Biochemist: A tryptophan juts from a helix at the binding site of our target, a bacterial DUF3606 domain-containing protein.

The target sequence is: MSQQHEDVSDIVDRLDRWAVARLWAANNDTVEIARIMRRTEAEIYGILARVRDDRRAARRQGGARG

The starting antibody Fv is: VH: EVQLVQSGAEVKKPGSSVKVSCKASGGTFSYAFISWVRQAPGQGLEWMGAIYVQAQITNYAQKFQGRVTITADESTSTAYMELSSLRSEDTAVYYCARLDRKNYALHYWGQGTLVTVSS VL: NFMLTQPHSVSESPGKTVTISCTRSSGSIERGGLQWYQQRPGSAPTTVIYEDTKRPSGVPDRFSGSIDSSSNSASLTISGLKTEDEADYYCQSLDDDTTHVIFGGGTKLTVL

Predicted starting complex, target first:
């Protein structure tokens, strides 16, 4: 019976956004982040765009809500 | 499916360090987000920190920042938690737990490691 | 980080229904997901509710979770209480800002 593989390719979750943001701040480019996270570069660009949008929303509202 | 097996109980003197291991089987370890949670006798659950294995990125609770080090070795599918400058208040059962990435629940728990700090 | 506040203890008779509350101190209870864990003496916790209302396979449907946005709280409801339900129960959420795991203080359920 084969071991069931955890599928992380279809869902961008909060932990992936956190990890990508940390890797980006540590001077990894999108090619390196894509390799580390086992995602496409397009997915990493999408995640970085969400990280940027989350930061903007937090600044406008004086903090993130839940 | 996923199983977490921790190292055995330890007795330590104040001022020393302890390093607890957590060996994982099942699942893909590189995708794991491993948390360390402790529980002092008669007390509640206290989150200490976590590691995202493939990125080797750690996140620590403020209370433990500077005293705790969490690492992971993909080649052995083992996570580690080291707590330094031990005090009697650090006497607790230490758990590793793996977060399910789709629901943020800690579904898989190790059996716990009792660390006793006594003079 | 925010805090999750639970009553220290609750008790109820077999066959009855009990509700354990979990109140979030700041930010919305609707964020970060809300989990409930059962812990029996000498054992590691096990998940009874995840993502506010969902039950893992093997958890009986007499365990239910709910969210009340107006009081900024979550509830674990156990109907048809059995003596085996006597345990400690913890709520848990994720802080979106810090990515910290936050536990409630725990509730001891006694089945009398």
């Amino acid at each position: 019976m084969s071991q069931q593989h955890e599928d992380v390719s279809d869902i961008v979750d909060r932990l992936d956004r956190w990890a990508v943001a940390r890797l980006w701040a540590a001077n990894n480019d999108t090619v390196e982040i894509a390799r580390i996270m086992r995602r496409t570069e397009a997915e990493i660009y999408g995640i970085l765009a969400r990280v940027r949008d989350d930061r903007r929303a937090a600044r406008r509202q004086g903090g993130a809500r839940g | 499916e996923v199983q977490l097996v921790q190292s055995g109980a330890e007795v330590k003197k104040p001022g020393s360090s302890v390093k607890v291991s957590c060996k994982a089987s099942g699942g893909t370890f590189s995708y794991a987000f491993i948390s360390w949670v402790r529980q002092a006798p008669g007390q509640g659950l206290e989150w200490m920190g976590a590691i995202y294995v493939q990125a080797q990125i750690t996140n620590y609770a403020q209370k433990f920042q500077g005293r705790v080090t969490i690492t992971a070795d993909e080649s052995t599918s083992t996570a580690y938690m080291e707590l330094s400058s031990l005090r009697s208040e650090d006497t607790a059962v230490y758990y590793c737990a793996r977060l399910d990435r789709k629901n943020y629940a800690l579904h898989y728990w190790g059996q716990g490691t009792l660390v006793t700090v006594s003079s | 980080n925010f805090m999750l506040t639970q009553p220290h203890s609750v008790s109820e008779s077999p066959g009855k229904t009990v509700t354990i509350s979990c109140t979030r101190s700041s930010g919305s209870i609707e964020r970060g997901g809300l989990q409930w864990y059962q812990q029996r003496p000498g054992s590691a916790p096990t998940t009874v509710i995840y993502e506010d209302t969902k039950r893992p396979s093997g958890v009986p449907d007499r365990f239910s979770g709910s969210i009340d946005s107006s009081s900024n709280s979550a509830s674990l409801t156990i109907s048809g209480l059995k003596t085996e339900d006597e345990a400690d129960y913890y709520c848990q959420s994720l802080d979106d800002d810090t990515t910290h795991v936050i536990f409630g203080g725990g509730t001891k359920l006694t089945v009398l």

Structural biologist: All binding effects here are estimated from computed structures, with none tested experimentally. Numbering is sequential along each chain; H: and L: mark the antibody's heavy and light chains, and target residues have no prefix.

Biochemist: In CDR-H2, H:Gln54 rests against Met37. What does H:Gln54→Val do?

Structural biologist: This candidate is expected to be a much stronger binder and becomes the incumbent. Valine contacts both Met37 and Arg38, so a compact, branched hydrocarbon probably suits the methionine and the arginine's nonpolar stem.

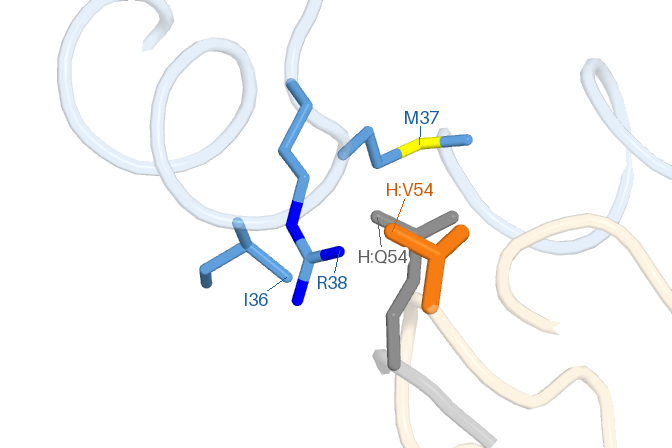
H:Gln54→Val beside Ile36, Met37 and Arg38, with the old side chain gray, the new orange and the target blue. In every panel, a dashed line is a polar contact in that particular model; the text goes by what most predictions agree on, which may be fewer bonds.

Biochemist: H:Tyr52 touches Leu15, Ala19 and Met37 and hydrogen-bonds to Asp16; H:Asn59 touches Trp18; H:Tyr104 currently lacks a stable partner. What about H:Tyr52→Leu, H:Asn59→Phe and H:Tyr104→Ala?

Structural biologist: Binding is far less likely, by the model. The pose moves, with phenylalanine on Trp18 and alanine on Ile11, while leucine only grazes Leu15 and Ala19. Losing H:Tyr52's ring and hydrogen bond may matter, but no mutation is isolated.

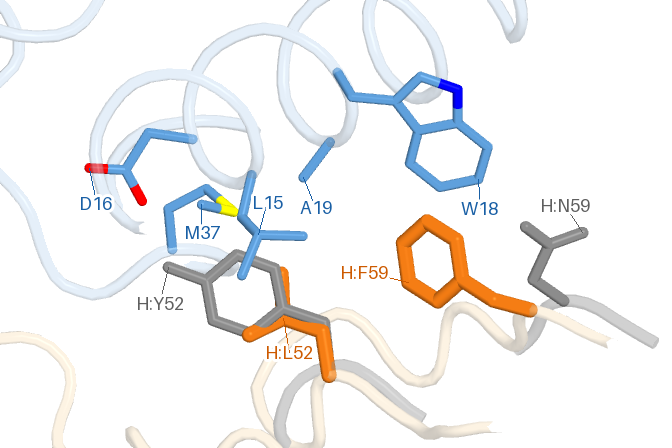
H:Tyr52→Leu and H:Asn59→Phe near Leu15, Asp16, Trp18 and Ala19.

Biochemist: H:Ala55 brushes Ala19, Leu23 and Ile36, while H:Ile57 lies against Trp18, Ala19, Arg22 and Leu23. Suppose H:Ala55→Val and H:Ile57→Tyr accompany H:Tyr52→Asn, replacing Asp16's partner.

Structural biologist: That is expected to be a far weaker binder. No reliable pose emerges, so contacts cannot explain the loss.

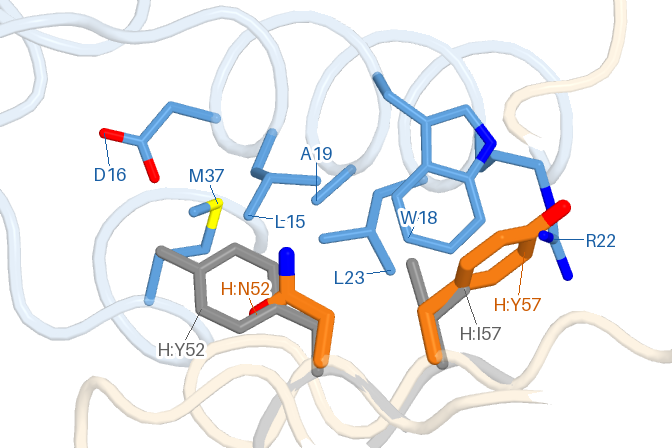
H:Ile57→Tyr and H:Tyr52→Asn overlaid on the incumbent's pose, near Asp16, Trp18 and Arg22.

Biochemist: And H:Val54→Tyr, where valine meets Met37 and Arg38?

Structural biologist: The model makes it much less likely to bind. Tyrosine reaches both residues, but the antibody repositions and H:Ser30 loses its hydrogen bond to Arg38. The ring seems too bulky here.

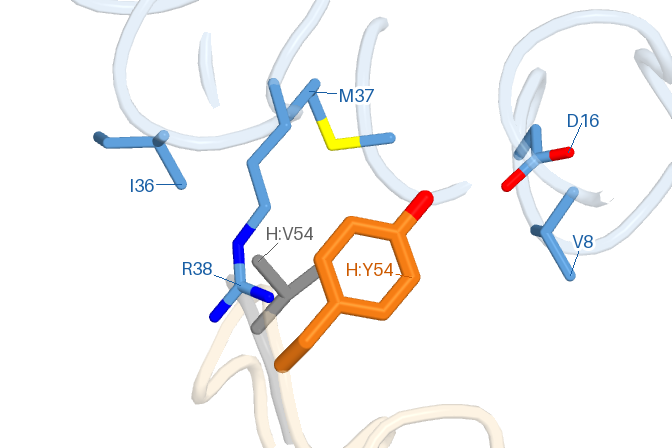
H:Val54→Tyr with Ile36, Met37 and Arg38.

Biochemist: What about H:Val54→Ala, against that same pair?

Structural biologist: A weaker binder is expected. Alanine scarcely reaches Ile36, Met37 and Arg38, although H:Ser30 gains packing against Arg38 and H:Tyr52 a hydrogen bond to Arg39. Valine's intermediate size apparently fills the space without crowding it.

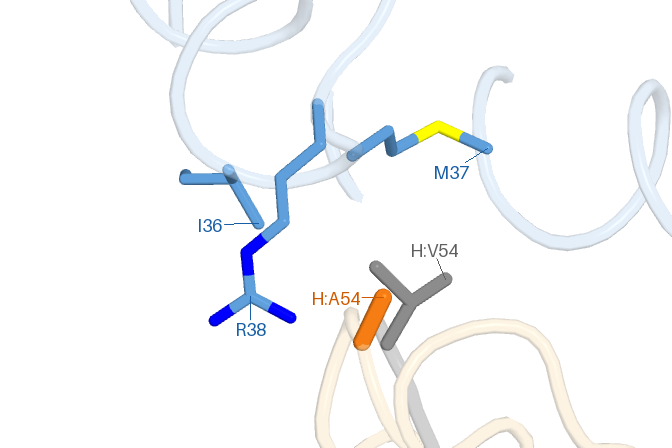
H:Val54→Ala with Ile36, Met37 and Arg38.

Biochemist: In CDR-L1, L:Arg31 just skims Gln61. How does L:Arg31→Ser fare?

Structural biologist: It is about as likely to bind, by the model, so the incumbent stays. Serine has no lasting contact, suggesting that the glancing one contributes little.

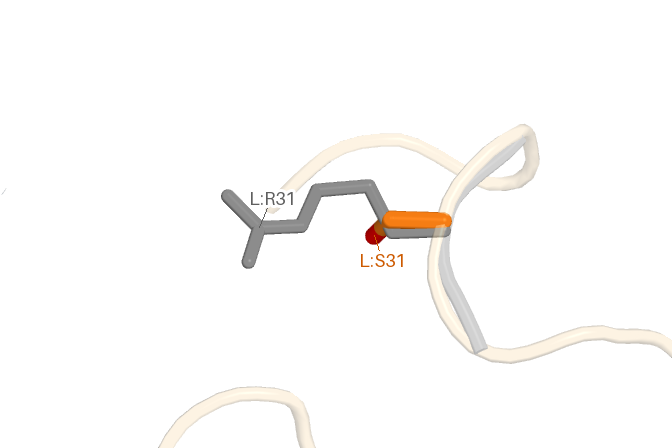
L:Arg31→Ser, with the old binder overlaid on the new pose and no target residue close enough to draw.

Biochemist: Take H:Tyr52→Arg, H:Ile57→Trp and H:Tyr104→Lys. The first two replace residues flanking Ala19; the third replaces one without a steady contact.

Structural biologist: This candidate is far less likely to bind, by the model, and has no trustworthy pose. Extra bulk and positive charge might suit this arginine-rich site poorly, but that is conjecture.

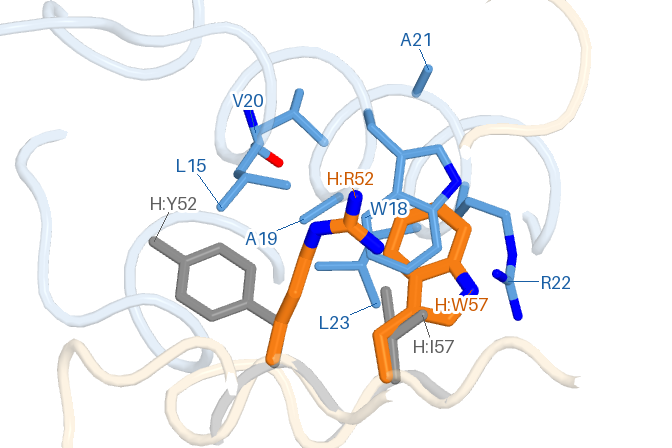
H:Tyr52→Arg and H:Ile57→Trp overlaid on the incumbent's pose, near Leu15, Trp18, Ala19 and Arg22.

Biochemist: In CDR-H1, H:Tyr31 hydrogen-bonds to Arg38's backbone. What follows from H:Tyr31→Trp?

Structural biologist: Expected binding is essentially unchanged, and tyrosine stays. Tryptophan leans on Arg38 instead, perhaps trading the hydrogen bond for packing of similar value.

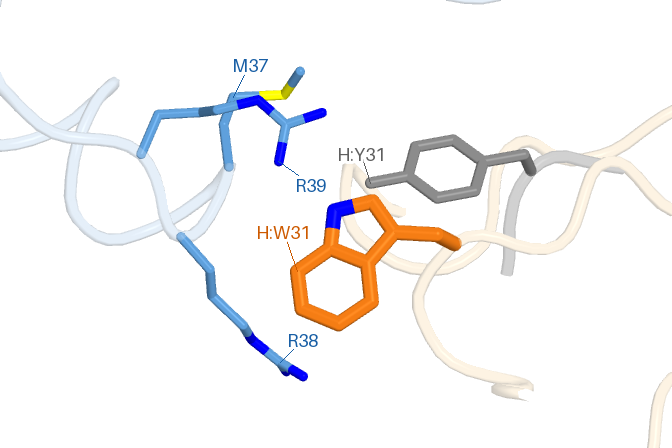
H:Tyr31→Trp beside Met37, Arg38 and Arg39.

Biochemist: Consider H:Tyr52→Phe, L:Arg31→Tyr and L:Asp96→Gln. The originals respectively bond to Asp16, skim Gln61 and form a salt bridge from CDR-L3 to Arg14.

Structural biologist: Together they are expected to give a weaker binder. Phenylalanine keeps Ala19 and Met37 but loses Leu15 and Asp16, and neither light-chain replacement holds a contact. The missing hydroxyl, the missing salt bridge or both could be responsible.

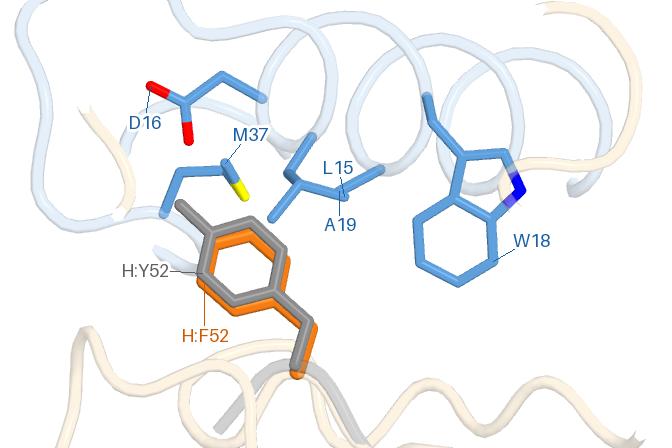
H:Tyr52→Phe among Leu15, Asp16, Ala19 and Met37.

Biochemist: What of H:Ile57→Leu, on the helical patch of Trp18, Ala19, Arg22 and Leu23?

Structural biologist: It is more likely to bind, by the model, and becomes the incumbent. Leucine touches the same residues, so its different branching may simply fit better. Elsewhere, L:Arg31 gains a backbone hydrogen bond with Arg14, and L:Glu51 bonds to Ser9 and Asp10's backbone.

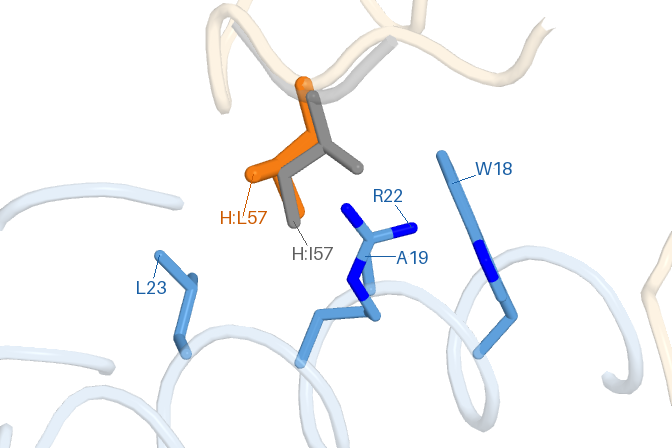
H:Ile57→Leu against Trp18, Ala19, Arg22 and Leu23.

Biochemist: H:Phe33 in CDR-H1 sits against Leu15. Does H:Phe33→Tyr matter?

Structural biologist: A comparable binder is expected, so it is not adopted. The ring still meets Leu15, and the hydroxyl apparently adds little. Meanwhile, H:Arg101 exchanges its Val12 contact for a salt bridge with Glu6.

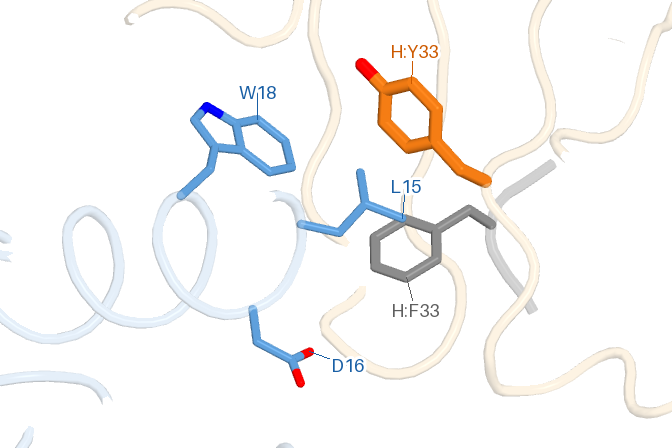
H:Phe33→Tyr near Leu15, Asp16 and Trp18.

Biochemist: Now combine H:Phe33→Tyr with H:Arg101→Tyr and L:Thr99→Val. In CDR-H3, H:Arg101 touches Val12, pairs with Asp16 and lies near the like-charged Arg39; L:Thr99 touches Trp18.

Structural biologist: By the model, binding is about equally likely, and the incumbent stands. H:Tyr33 keeps Leu15, H:Tyr101 keeps only Val12, and valine spans Arg14, Leu15 and Trp18. Reduced repulsion and added packing might offset the lost salt bridge.

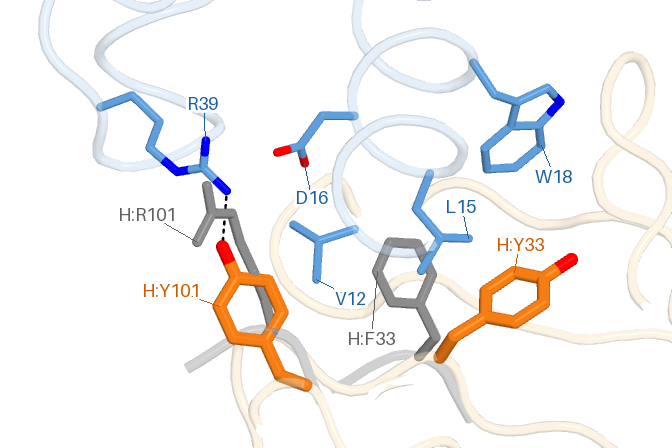
H:Arg101→Tyr and H:Phe33→Tyr near Val12, Leu15, Asp16 and Arg39.

Biochemist: And H:Phe33→Val, at that Leu15 contact?

Structural biologist: It is expected to be a weaker binder. Valine hardly reaches Leu15, the pose changes, and light-chain hydrogen bonds to Arg14 and Ser9 disappear. This position seems to need an aromatic ring's reach.

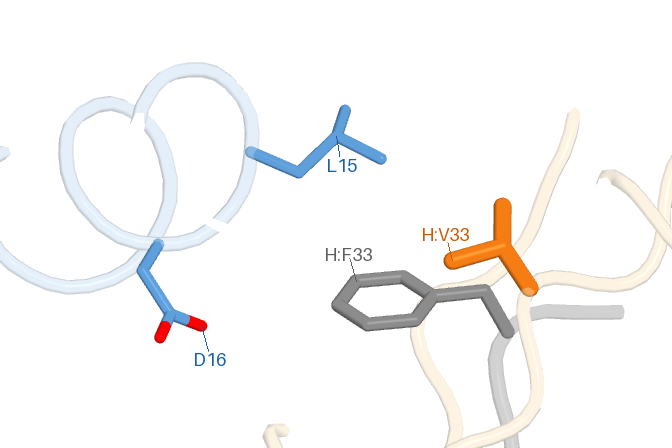
H:Phe33→Val beside Leu15 and Asp16.

Biochemist: L:Gln35 in CDR-L1 contacts Ile11. What about L:Gln35→Val?

Structural biologist: The modelled likelihood of binding hardly moves, and glutamine stays. Valine loses the Ile11 contact, which therefore looks dispensable.

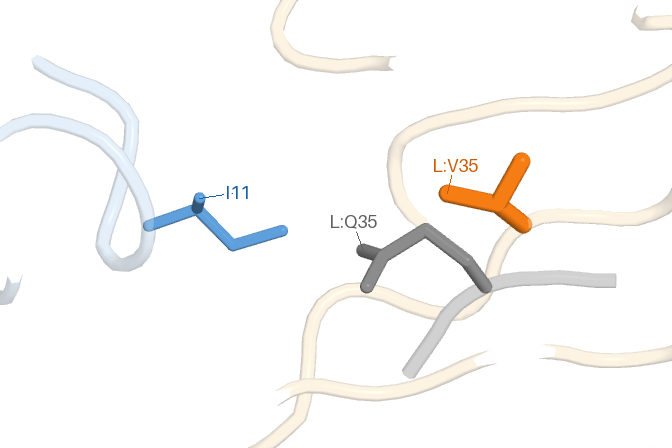
L:Gln35→Val near Ile11.

Biochemist: H:Ala55 now grazes Leu23 and Ile36, while H:Asn59 and L:Thr99 touch Trp18. How do H:Ala55→Ile, H:Asn59→Leu and L:Thr99→Val do?

Structural biologist: A much weaker binder is expected. Isoleucine meets Ile36 and the others keep Trp18, but the pose shifts: H:Tyr52 loses Met37, and H:Leu57 loses Ala19 and Leu23. Bulk at H:55 may displace CDR-H2, though that mutation is not isolated.

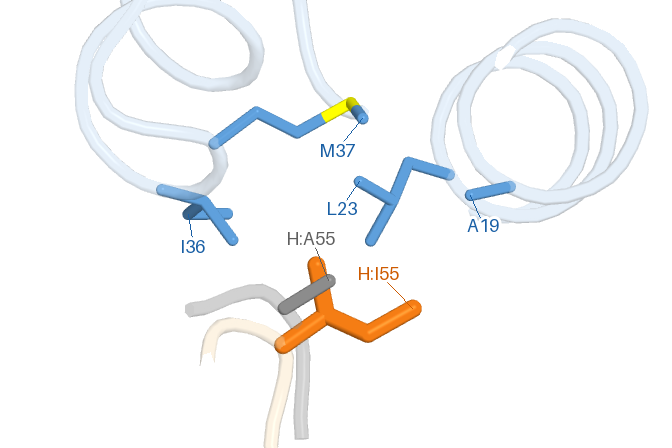
H:Ala55→Ile among Ala19, Leu23, Ile36 and Met37.

Biochemist: H:Tyr31 has no steady partner in this incumbent, H:Phe33 meets Leu15, and L:Thr99 meets Trp18. What about H:Tyr31→Arg, H:Phe33→Tyr and L:Thr99→Val?

Structural biologist: This candidate is more likely to bind, by the model, and all three mutations carry forward. Arginine hydrogen-bonds to the backbones of Met37 and Arg38 despite nearby Arg39, while the other two keep their partners. In the shifted pose, H:Arg101 gains a salt bridge with Asp13 and joins H:Tyr52 on Leu15, though H:Ser30 loses its Arg38 bond. Arginine could suit the exposed carbonyls at a helix end, but it cannot take sole credit.

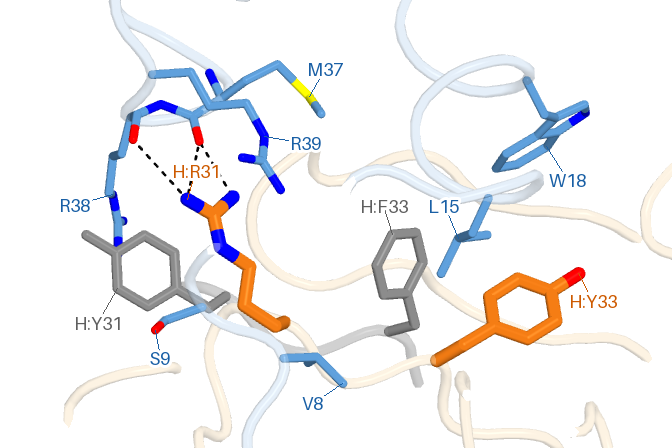
H:Tyr31→Arg and H:Phe33→Tyr near Leu15, Met37, Arg38 and Arg39.

Biochemist: Consider H:Ala55→Tyr, L:Tyr50→Trp and L:Val99→Ile. The alanine brushes Ala19, Ile36 and Met37, the framework tyrosine has no stable contact, and the valine touches Trp18.

Structural biologist: Binding becomes less likely, by the model. H:Tyr55 presses on Ala19 and Met37, isoleucine adds Arg14, and L:Trp50 stays unengaged. The pose moves, costing H:Arg31 its backbone bonds and H:Val54 its Met37 contact. Crowding at H:55 is again plausible.

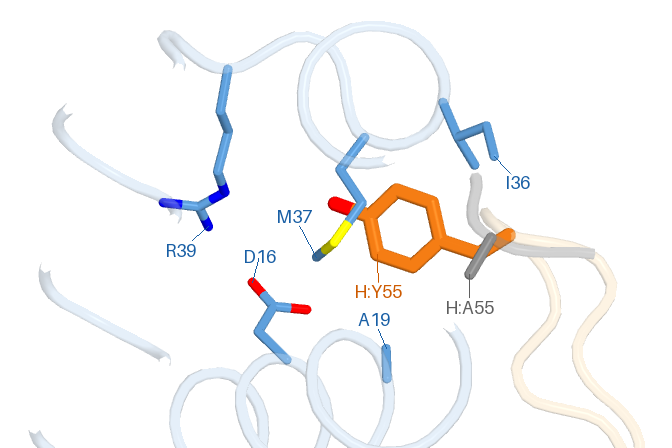
H:Ala55→Tyr near Ala19, Ile36 and Met37.

Biochemist: What about H:Arg31→His, H:Leu57→Tyr and H:Tyr104→Leu? The arginine bonds to the Met37 and Arg38 backbones, the leucine covers the Trp18 patch, and the tyrosine now touches Arg14 and bonds to its backbone.

Structural biologist: That is expected to be a weaker binder. Histidine keeps only the Met37 bond, H:Tyr57 covers the same patch, and H:Leu104 touches Arg14 without bonding. The lost hydrogen bonds may contribute, as may H:Arg101 leaving Leu15.

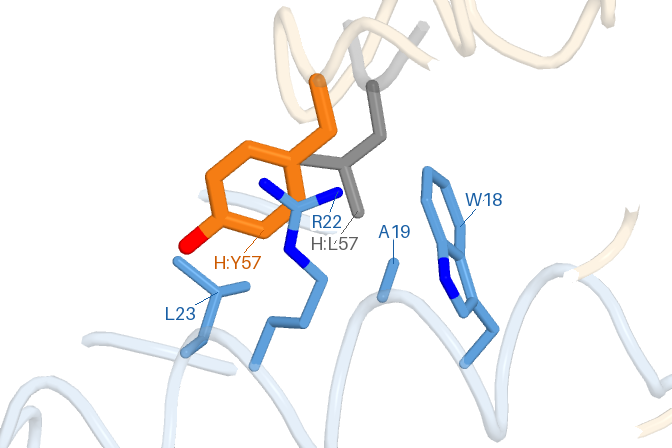
H:Leu57→Tyr against Trp18, Ala19, Arg22 and Leu23.

Biochemist: Which candidate is best overall?

Structural biologist: The one carrying H:Tyr31→Arg, H:Phe33→Tyr, H:Gln54→Val, H:Ile57→Leu and L:Thr99→Val. It is expected to be a far stronger binder than the start, with a confidently predicted interface.

Its sequence is: VH: EVQLVQSGAEVKKPGSSVKVSCKASGGTFSRAYISWVRQAPGQGLEWMGAIYVVAQLTNYAQKFQGRVTITADESTSTAYMELSSLRSEDTAVYYCARLDRKNYALHYWGQGTLVTVSS VL: NFMLTQPHSVSESPGKTVTISCTRSSGSIERGGLQWYQQRPGSAPTTVIYEDTKRPSGVPDRFSGSIDSSSNSASLTISGLKTEDEADYYCQSLDDDTVHVIFGGGTKLTVL

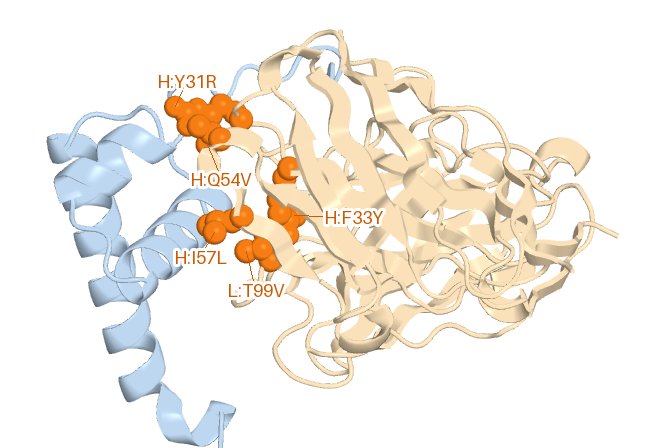
The whole final complex, with the target pale blue, the binder pale orange and side chains differing from the start as orange spheres.

Biochemist: So what does this target want from a binder?

Structural biologist: The predictions favor closely sized hydrophobic side chains in CDR-H2: valine at H:54 against Met37 and Arg38, and leucine at H:57 against Trp18, Ala19, Arg22 and Leu23. They also favor an aromatic ring at H:33 over Leu15. Single mutations support all three.

Combined mutations suggest, less firmly, keeping H:Tyr52 for Asp16 and its hydrophobic neighbors, H:Arg31 for the Met37 and Arg38 backbones, and H:Tyr104 and L:Asp96 for Arg14. The predictions disfavor tyrosine or alanine at H:54 and valine at H:33, along with every tried combination that replaces H:Tyr52 or enlarges H:Ala55.